The target is a tail assembly chaperone from an unclassified Caudoviricetes virus, possibly just one domain of it.

Target sequence: MAKTFATFELADGTVHTDVRITLQDKLQHERTARAKNWDIEKEAFRTTAFWAWHAGKREGLHDLTWEQFEETAVDAAVYSPEEDDEEPGSAEGLAQS

Starting binder: DEEEEDEEIERQYIQIARIFGRKLIRMRESEDFEENKESYRRLARNFRNFLRYFLRWLRRRRQ

This is the structural model for those sequences.
């Protein structure tokens, strides 16, 4: 399974990068979307922001409610590197290119 | 369908690159840069690593 990572910027200029999004984050999004009747096929940005928010809160990076994050966060986006790109240790060389 | 998905994925990568770039510029220009040099270097390494994934994704989408 491809791993998905979030990067987001909070209103105070704090940036968190490479926050791992897990199944728990995705399941909570589904429960909330159902409870609030969100149209998830038409709200891709909301899905991305919710995943970033929930993962950040789960990791203790912020204490915002979803509503506060939705109203105040500057930016949020996700990416999923290909699985063959995730050889840690050997592929995580931080040496200058 | 696949082309629309690729365009969305590319927009996500570009948006992440912008977040990294803005933050790195702000850190370099801040008055407390010397105190935050280690954090700046770590973020710069993460940005380079992210760019490797983005460039690799760009290469693959033509295949």
């Amino acid at each position: 399974m491809a791993k998905t990572f979030a990067t987001f910027e909070l209103a105070d200029g704090t940036v968190h990068t490479d926050v791992r999004i897990t199944l728990q984050d995705k399941l909570q999004h589904e429960r909330t979307a159902r409870a609030k009747n969100w149209d998830i096929e038409k709200e891709a940005f909301r899905t991305t922001a919710f995943w970033a928010w929930h993962a950040g809160k789960r990791e203790g990076l912020h204490d915002l409610t979803w509503e506060q994050f939705e109203e105040t966060a500057v930016d949020a986006a996700v990416y999923s590197p290909e699985e063959d790109d995730e050889e840690p240790g050997s592929a995580e060389g931080l040496a200058q290119s | 369908d696949e082309e629309e998905e690729d365009e969305e994925i590319e927009r996500q990568y570009i948006q992440i690159a912008r977040i990294f770039g803005r933050k790195l510029i702000r850190m370099r220009e801040s008055e407390d840069f010397e105190e935050n040099k280690e954090s700046y270097r770590r973020l710069a390494r993460n940005f380079r690593n992210f760019l490797r994934y983005f460039l690799r994704w760009l290469r693959r989408r033509r295949q």

All structures and binding effects described here are computed predictions, not laboratory measurements.

How does Phe50Arg + Arg52Phe + Arg60Asn look for binding? Poor: predicted binding deteriorates sharply from the starting design. On the binder's second helix, Phe50 rests against target Tyr79, Arg60 forms a salt bridge with target Asp85, and Arg52 has no steady partner. The variant cannot be placed reliably on the target. Losing a ring and an ion pair may explain this, but no edit can be singled out.

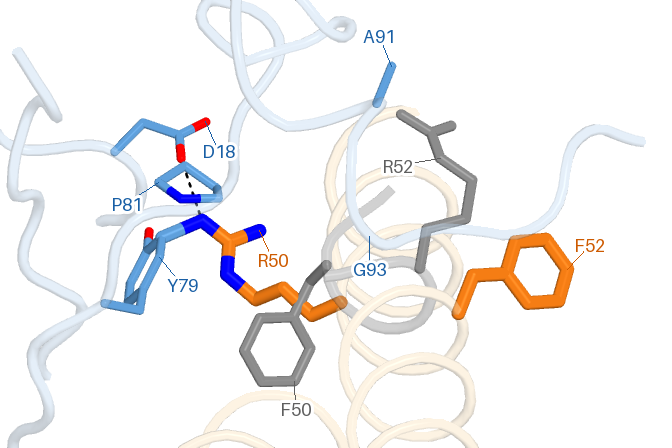
Phe50Arg and Arg52Phe near target Asp18, Tyr79 and Pro81, with old side chains gray, new ones orange and target residues blue. The close-ups each come from a single predicted structure, whose polar contacts are dashed; the text follows the consensus of the predictions, so the two can differ.

Does Ile9Gln + Asn49Arg + Phe50His hurt or help the binder? It helps predicted binding and becomes the running best. Arg49 replaces an idle asparagine and forms a salt bridge with target Asp18. His50 keeps a ring against target Tyr79 and adds a hydrogen bond to Asp18, as does the binder's unedited Asn46. Gln9, on the first helix, only grazes the target. Giving this acid polar partners plausibly outweighs some lost packing on the first helix.

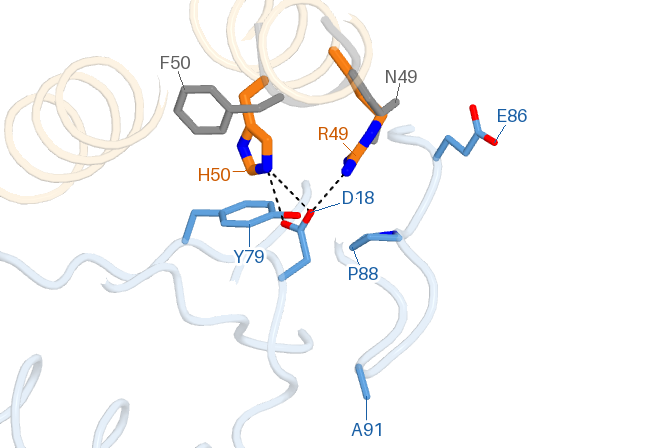
Asn49Arg and Phe50His with target Asp18, Tyr79 and Pro88.

Does Arg26Gln make the binder stick better? No, predicted binding is much worse. Arg26, on the first helix, pairs with target Glu9 and hydrogen-bonds to the backbone of target Gly13. With the shorter, neutral glutamine, no dependable complex emerges, suggesting that arginine's charge and reach matter here.

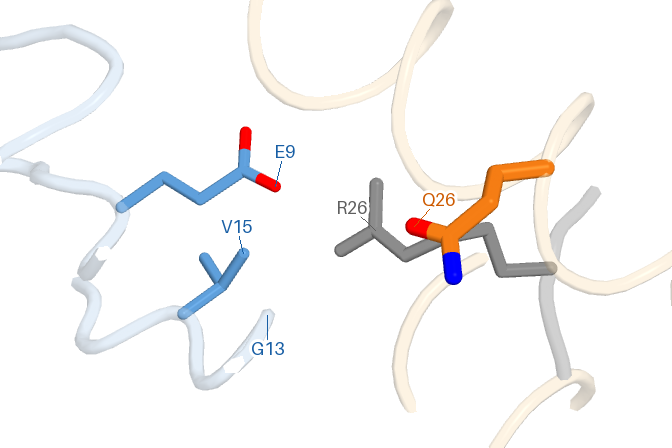
Arg26Gln beside target Glu9, Gly13 and Val15.

Does Ser39Ile + Arg42Gln help or hurt? It hurts predicted binding. Both sit on the second helix at the interface's fringe. Ile39 brushes target Leu94 and Gln96 where serine had no steady contact, while Gln42 gives up arginine's faint touch on Leu94. Binder Ile19 also leaves target Ala76. Such small shifts do not clearly explain the decline.

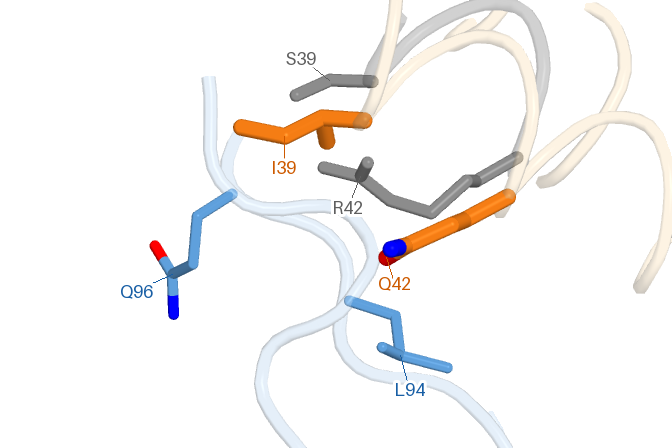
Ser39Ile and Arg42Gln near target Leu94 and Gln96.

What does Arg22Lys mean for binding? Predicted binding is greatly reduced. On the first helix, Arg22 bridges two target acids, Glu9 and Asp75. Lysine keeps the charge, yet the binder finds no convincing position. Arginine's broad, forked tip probably engages this site in a way that a single amino group cannot.

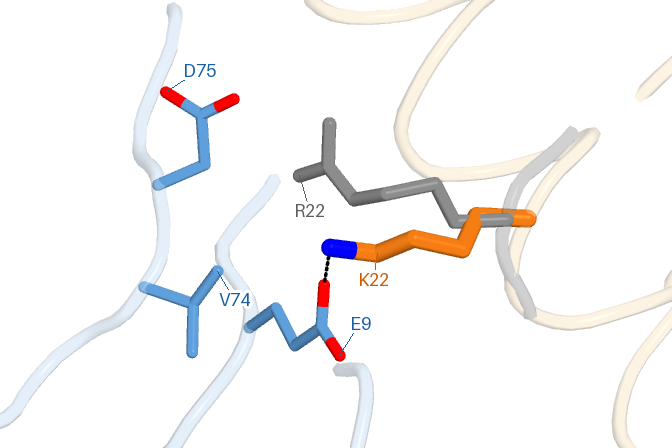
Arg22Lys with target Glu9, Val74 and Asp75.

What's the verdict on Phe20Ile? Very favourable: predicted binding improves greatly, and this is the new running best. Both side chains pack from the first helix against target Thr17, so the contacts do not explain the gain. A compact, branched group may simply fit this strand better than a broad ring.

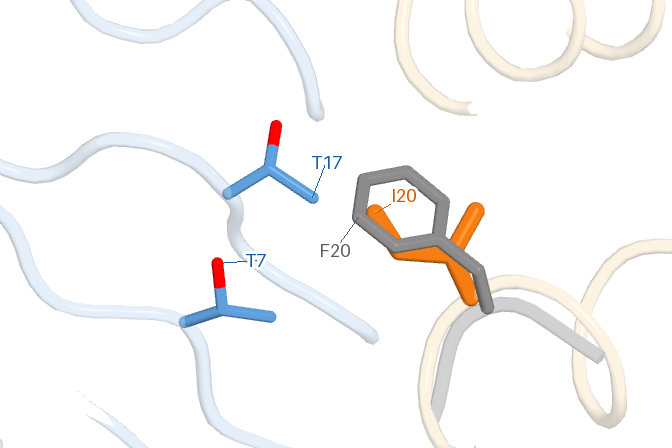
Phe20Ile against target Thr7 and Thr17.

How does Ile19Lys + Arg56Asn look? Poor, with a steep fall in predicted binding. Binder Ile19 nestles among target Thr7, Val15, Asp75 and Ala76, while Arg56 on the second helix pairs with target Asp85. The variant has no trustworthy docked arrangement. Putting a charge into a closely packed spot is a likely cost, though the two edits are not separated.

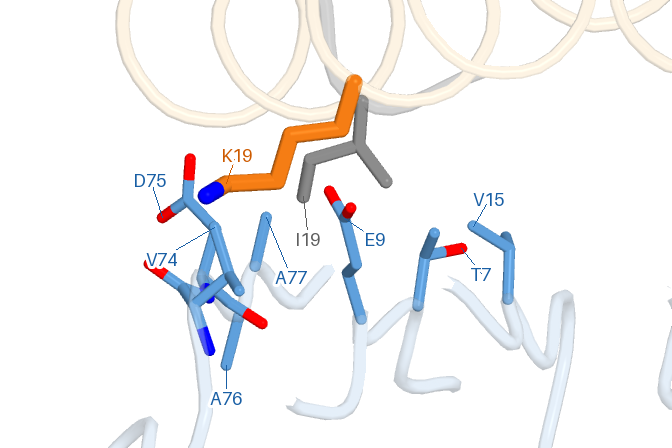
Ile19Lys, laid onto the earlier design's pose, among target Thr7, Val15, Asp75 and Ala76.

Is Ile20Pro a hindrance or a help? A severe hindrance to predicted binding. Binder Ile20 packs on target Thr17, but with proline the complex becomes uncertain. Proline lacks the backbone hydrogen that a helix needs, so it probably distorts the first helix in the middle of its binding face.

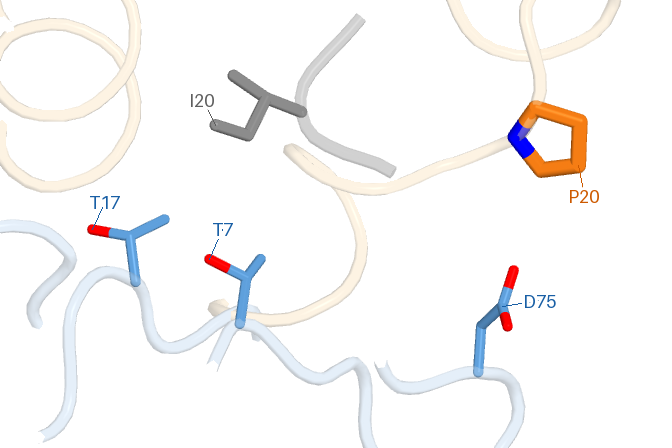
Ile20Pro, laid onto the earlier design's pose, near target Thr7, Thr17 and Asp75.

Does Asn46Tyr improve the binder's grip? No, predicted binding gets far worse. Asn46, on the second helix, hydrogen-bonds to target Thr17 and Asp18. Tyrosine packs on both and keeps a bond to Asp18, but binder Gln12 loses target Ala77 and Val78, and binder Arg49 loses target Pro88. The bulky ring may nudge the whole binder out of place.

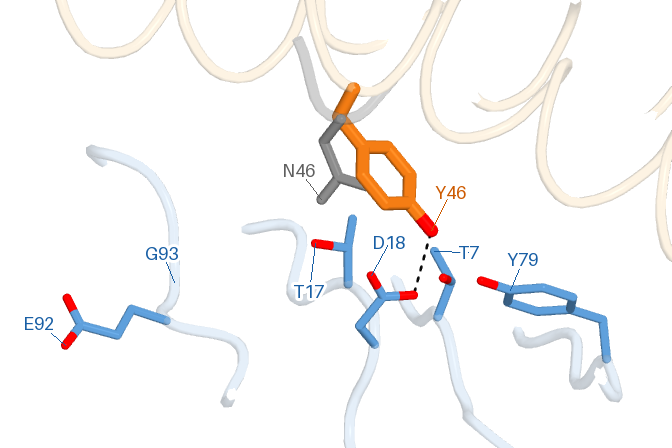
Asn46Tyr with target Thr17, Asp18 and Tyr79.

Does Gln15Glu + Asn46Ser help or hurt? It hurts, according to the prediction. On the first helix, Gln15 hydrogen-bonds to target Asp75 and the backbone of Ala76. Glutamate loses both bonds and puts a negative charge beside Asp75, where repulsion is likely. Binder Ser46 still bonds to target Asp18 but lets go of Thr17, which may also contribute.

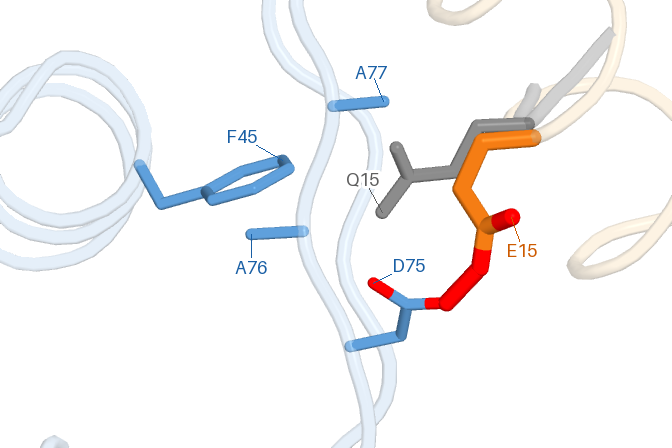
Gln15Glu beside target Asp75, Ala76 and Ala77.

What is the consequence of Trp57Arg? Predicted binding is essentially unaltered, so the edit is not kept. Late in the second helix, Trp57 hardly reaches target Glu82, whereas arginine forms a salt bridge with it. Meanwhile, binder His50 loses its bond to target Asp18. That loss may offset the gain, or an ion pair on this loop may be worth little.

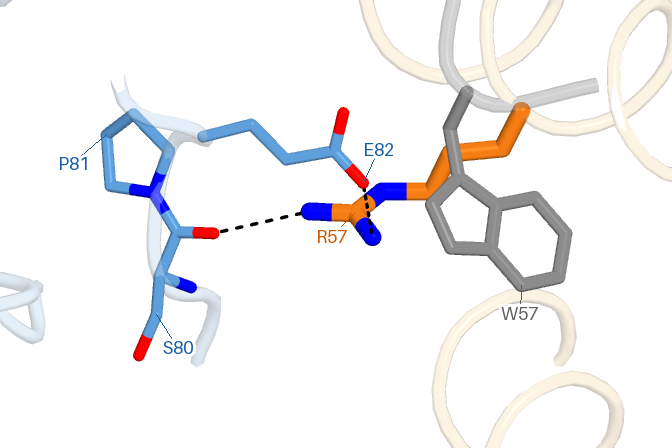
Trp57Arg near target Ser80, Pro81 and Glu82.

What's the verdict on Glu8Phe + Gln15Met? Favourable: predicted binding improves, giving a new running best. Early in the first helix, Glu8 has no steady contact, but phenylalanine packs on a helical patch of target Ala44, Phe45 and Thr48. Met15 gives up glutamine's hydrogen bonds yet still lies against target Asp75 and Ala77. The new nonpolar packing is an appealing explanation, although neither edit is tested alone.

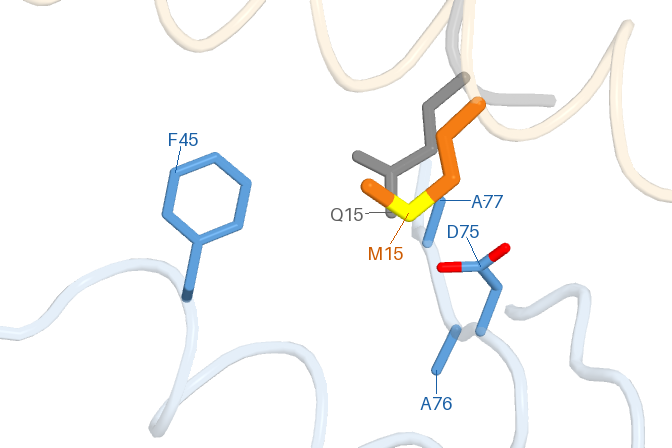
Gln15Met with target Phe45, Asp75 and Ala77.

How does Tyr53His + Arg56Ile look for binding? Unremarkable: the prediction hardly moves, and the running best stays. On the second helix, His53 keeps tyrosine's contact with target Tyr79 but trades Asp85 and Glu86 for Pro81. Ile56 abandons arginine's salt bridges to target Asp84 and Asp85. Binder Tyr13 and Ile16 gain some packing, which may compensate, but this acidic loop seems to offer only secondary support.

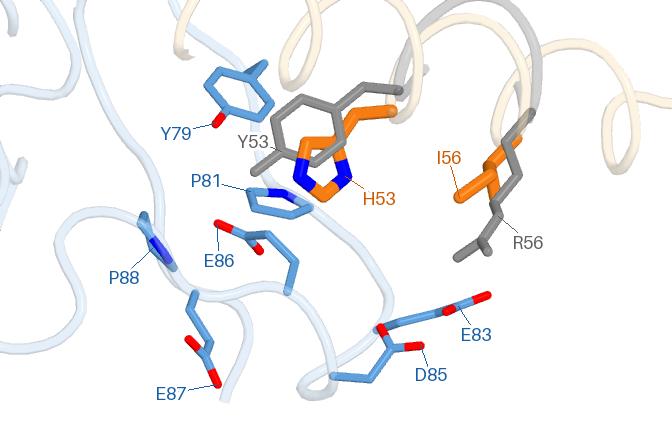
Tyr53His and Arg56Ile near target Tyr79, Pro81, Asp85 and Glu86.

Does Lys23Leu + His50Val hurt or help? It hurts predicted binding badly. On the first helix, Leu23 still packs on target Val15 and Leu94 but cannot make lysine's hydrogen bonds to target Gly13, Leu94 and Gln96. Binder Val50 loses both of histidine's partners, target Asp18 and Tyr79. Either loss could be responsible.

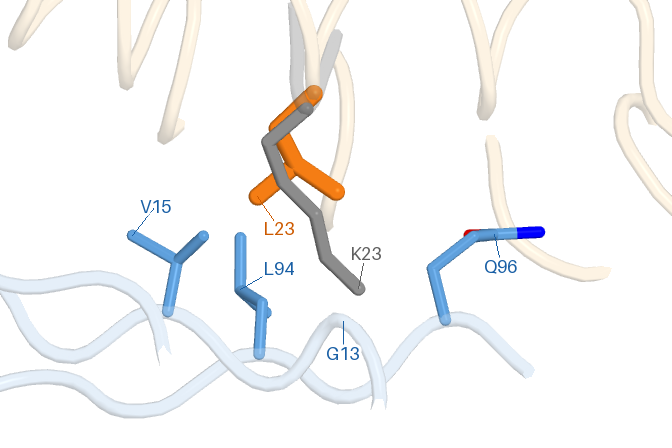
Lys23Leu with target Gly13, Val15, Leu94 and Gln96.

Does Ile20Ser + Arg49Ile + Arg56His make the binder hold on better? No, predicted binding is worse. Binder Ser20 scarcely reaches target Thr17, where isoleucine packs. Ile49 loses all of arginine's contacts, including the salt bridge to target Asp18, and binder Asn46 and His50 each lose a hydrogen bond. His56 touches target Asp85 without a salt bridge. Since an earlier variant tolerates losing Arg56, positions 20 and 49 are the likelier causes.

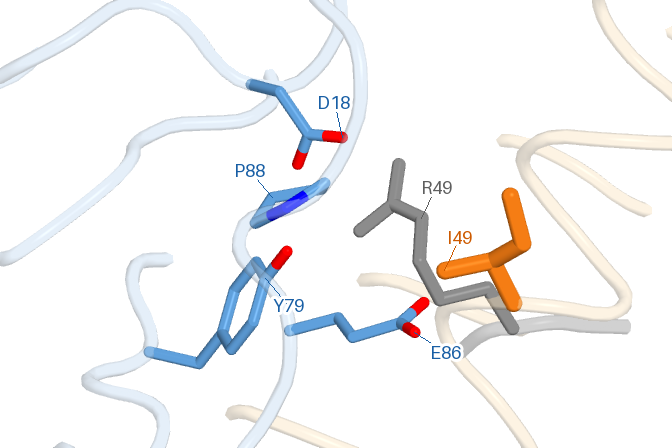
Arg49Ile near target Asp18, Tyr79, Glu86 and Pro88.

Does Met15Thr + Asn46Val help or hurt? It helps predicted binding, and both edits are kept. Binder Thr15 packs on target Asp75 and Ala77, as methionine does. Val46 swaps asparagine's hydrogen bonds for packing on target Thr17. Binder Ile19 gains contact with target Glu9, while binder Arg22 loses Asp75. Compact, branched side chains may sit more snugly on these strands, though the credit cannot be divided.

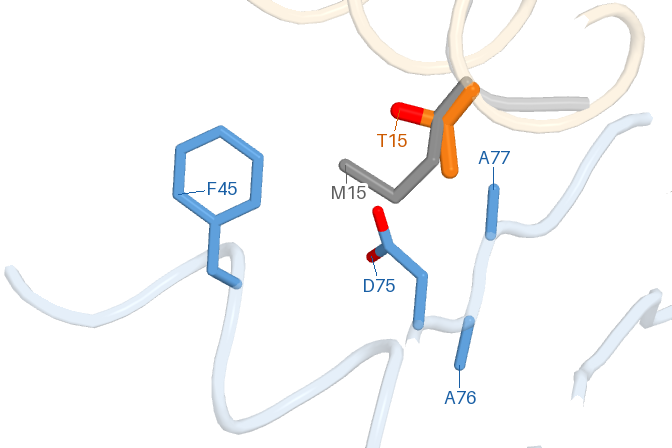
Met15Thr beside target Asp75, Ala76 and Ala77.

This last variant is the overall best, with a confidently modelled interface and far better predicted binding than the start. It carries Glu8Phe + Ile9Gln + Gln15Thr + Phe20Ile + Asn46Val + Asn49Arg + Phe50His.

Final binder: DEEEEDEFQERQYITIARIIGRKLIRMRESEDFEENKESYRRLARVFRRHLRYFLRWLRRRRQ

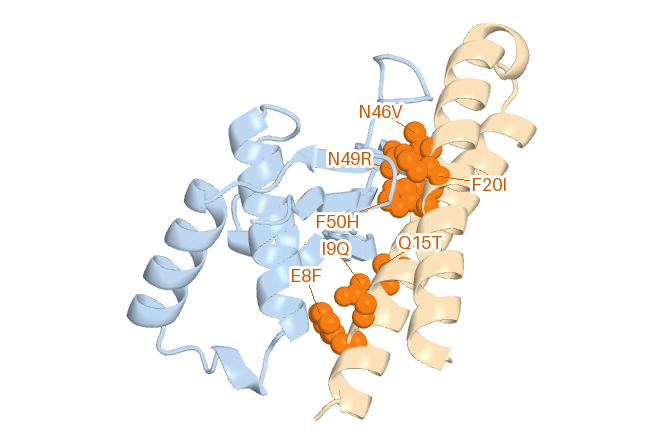
The whole final complex, with the target pale blue, the binder pale orange and side chains that differ from the start as orange spheres.

For this target, the predictions favor a first helix that lays nonpolar side chains across the strands: Ile16 on target Thr7, Ala77 and Tyr79, Ile19 on target Thr7 and Val15, and Ile20 on target Thr17. The best design also places Phe8 on the target patch around Phe45 and a neutral residue at position 15. Arginines at binder positions 22 and 26, facing target Glu9, appear especially important, with Lys23 bonding to the target's Gly13 backbone nearby.

On the second helix, the predictions favor a compact residue at 46 against target Thr17, with Arg49 and His50 engaging target Asp18 and Tyr79. Salt bridges from binder positions 56 and 57 to the acidic loop seem optional. They argue against proline at 20, a bulky ring at 46, lysine at 22 and glutamine at 26. Less certainly, because these edits come with others, they discourage a charge at 19, an acid at 15, and stripping the polar side chains from 23, 49 and 50.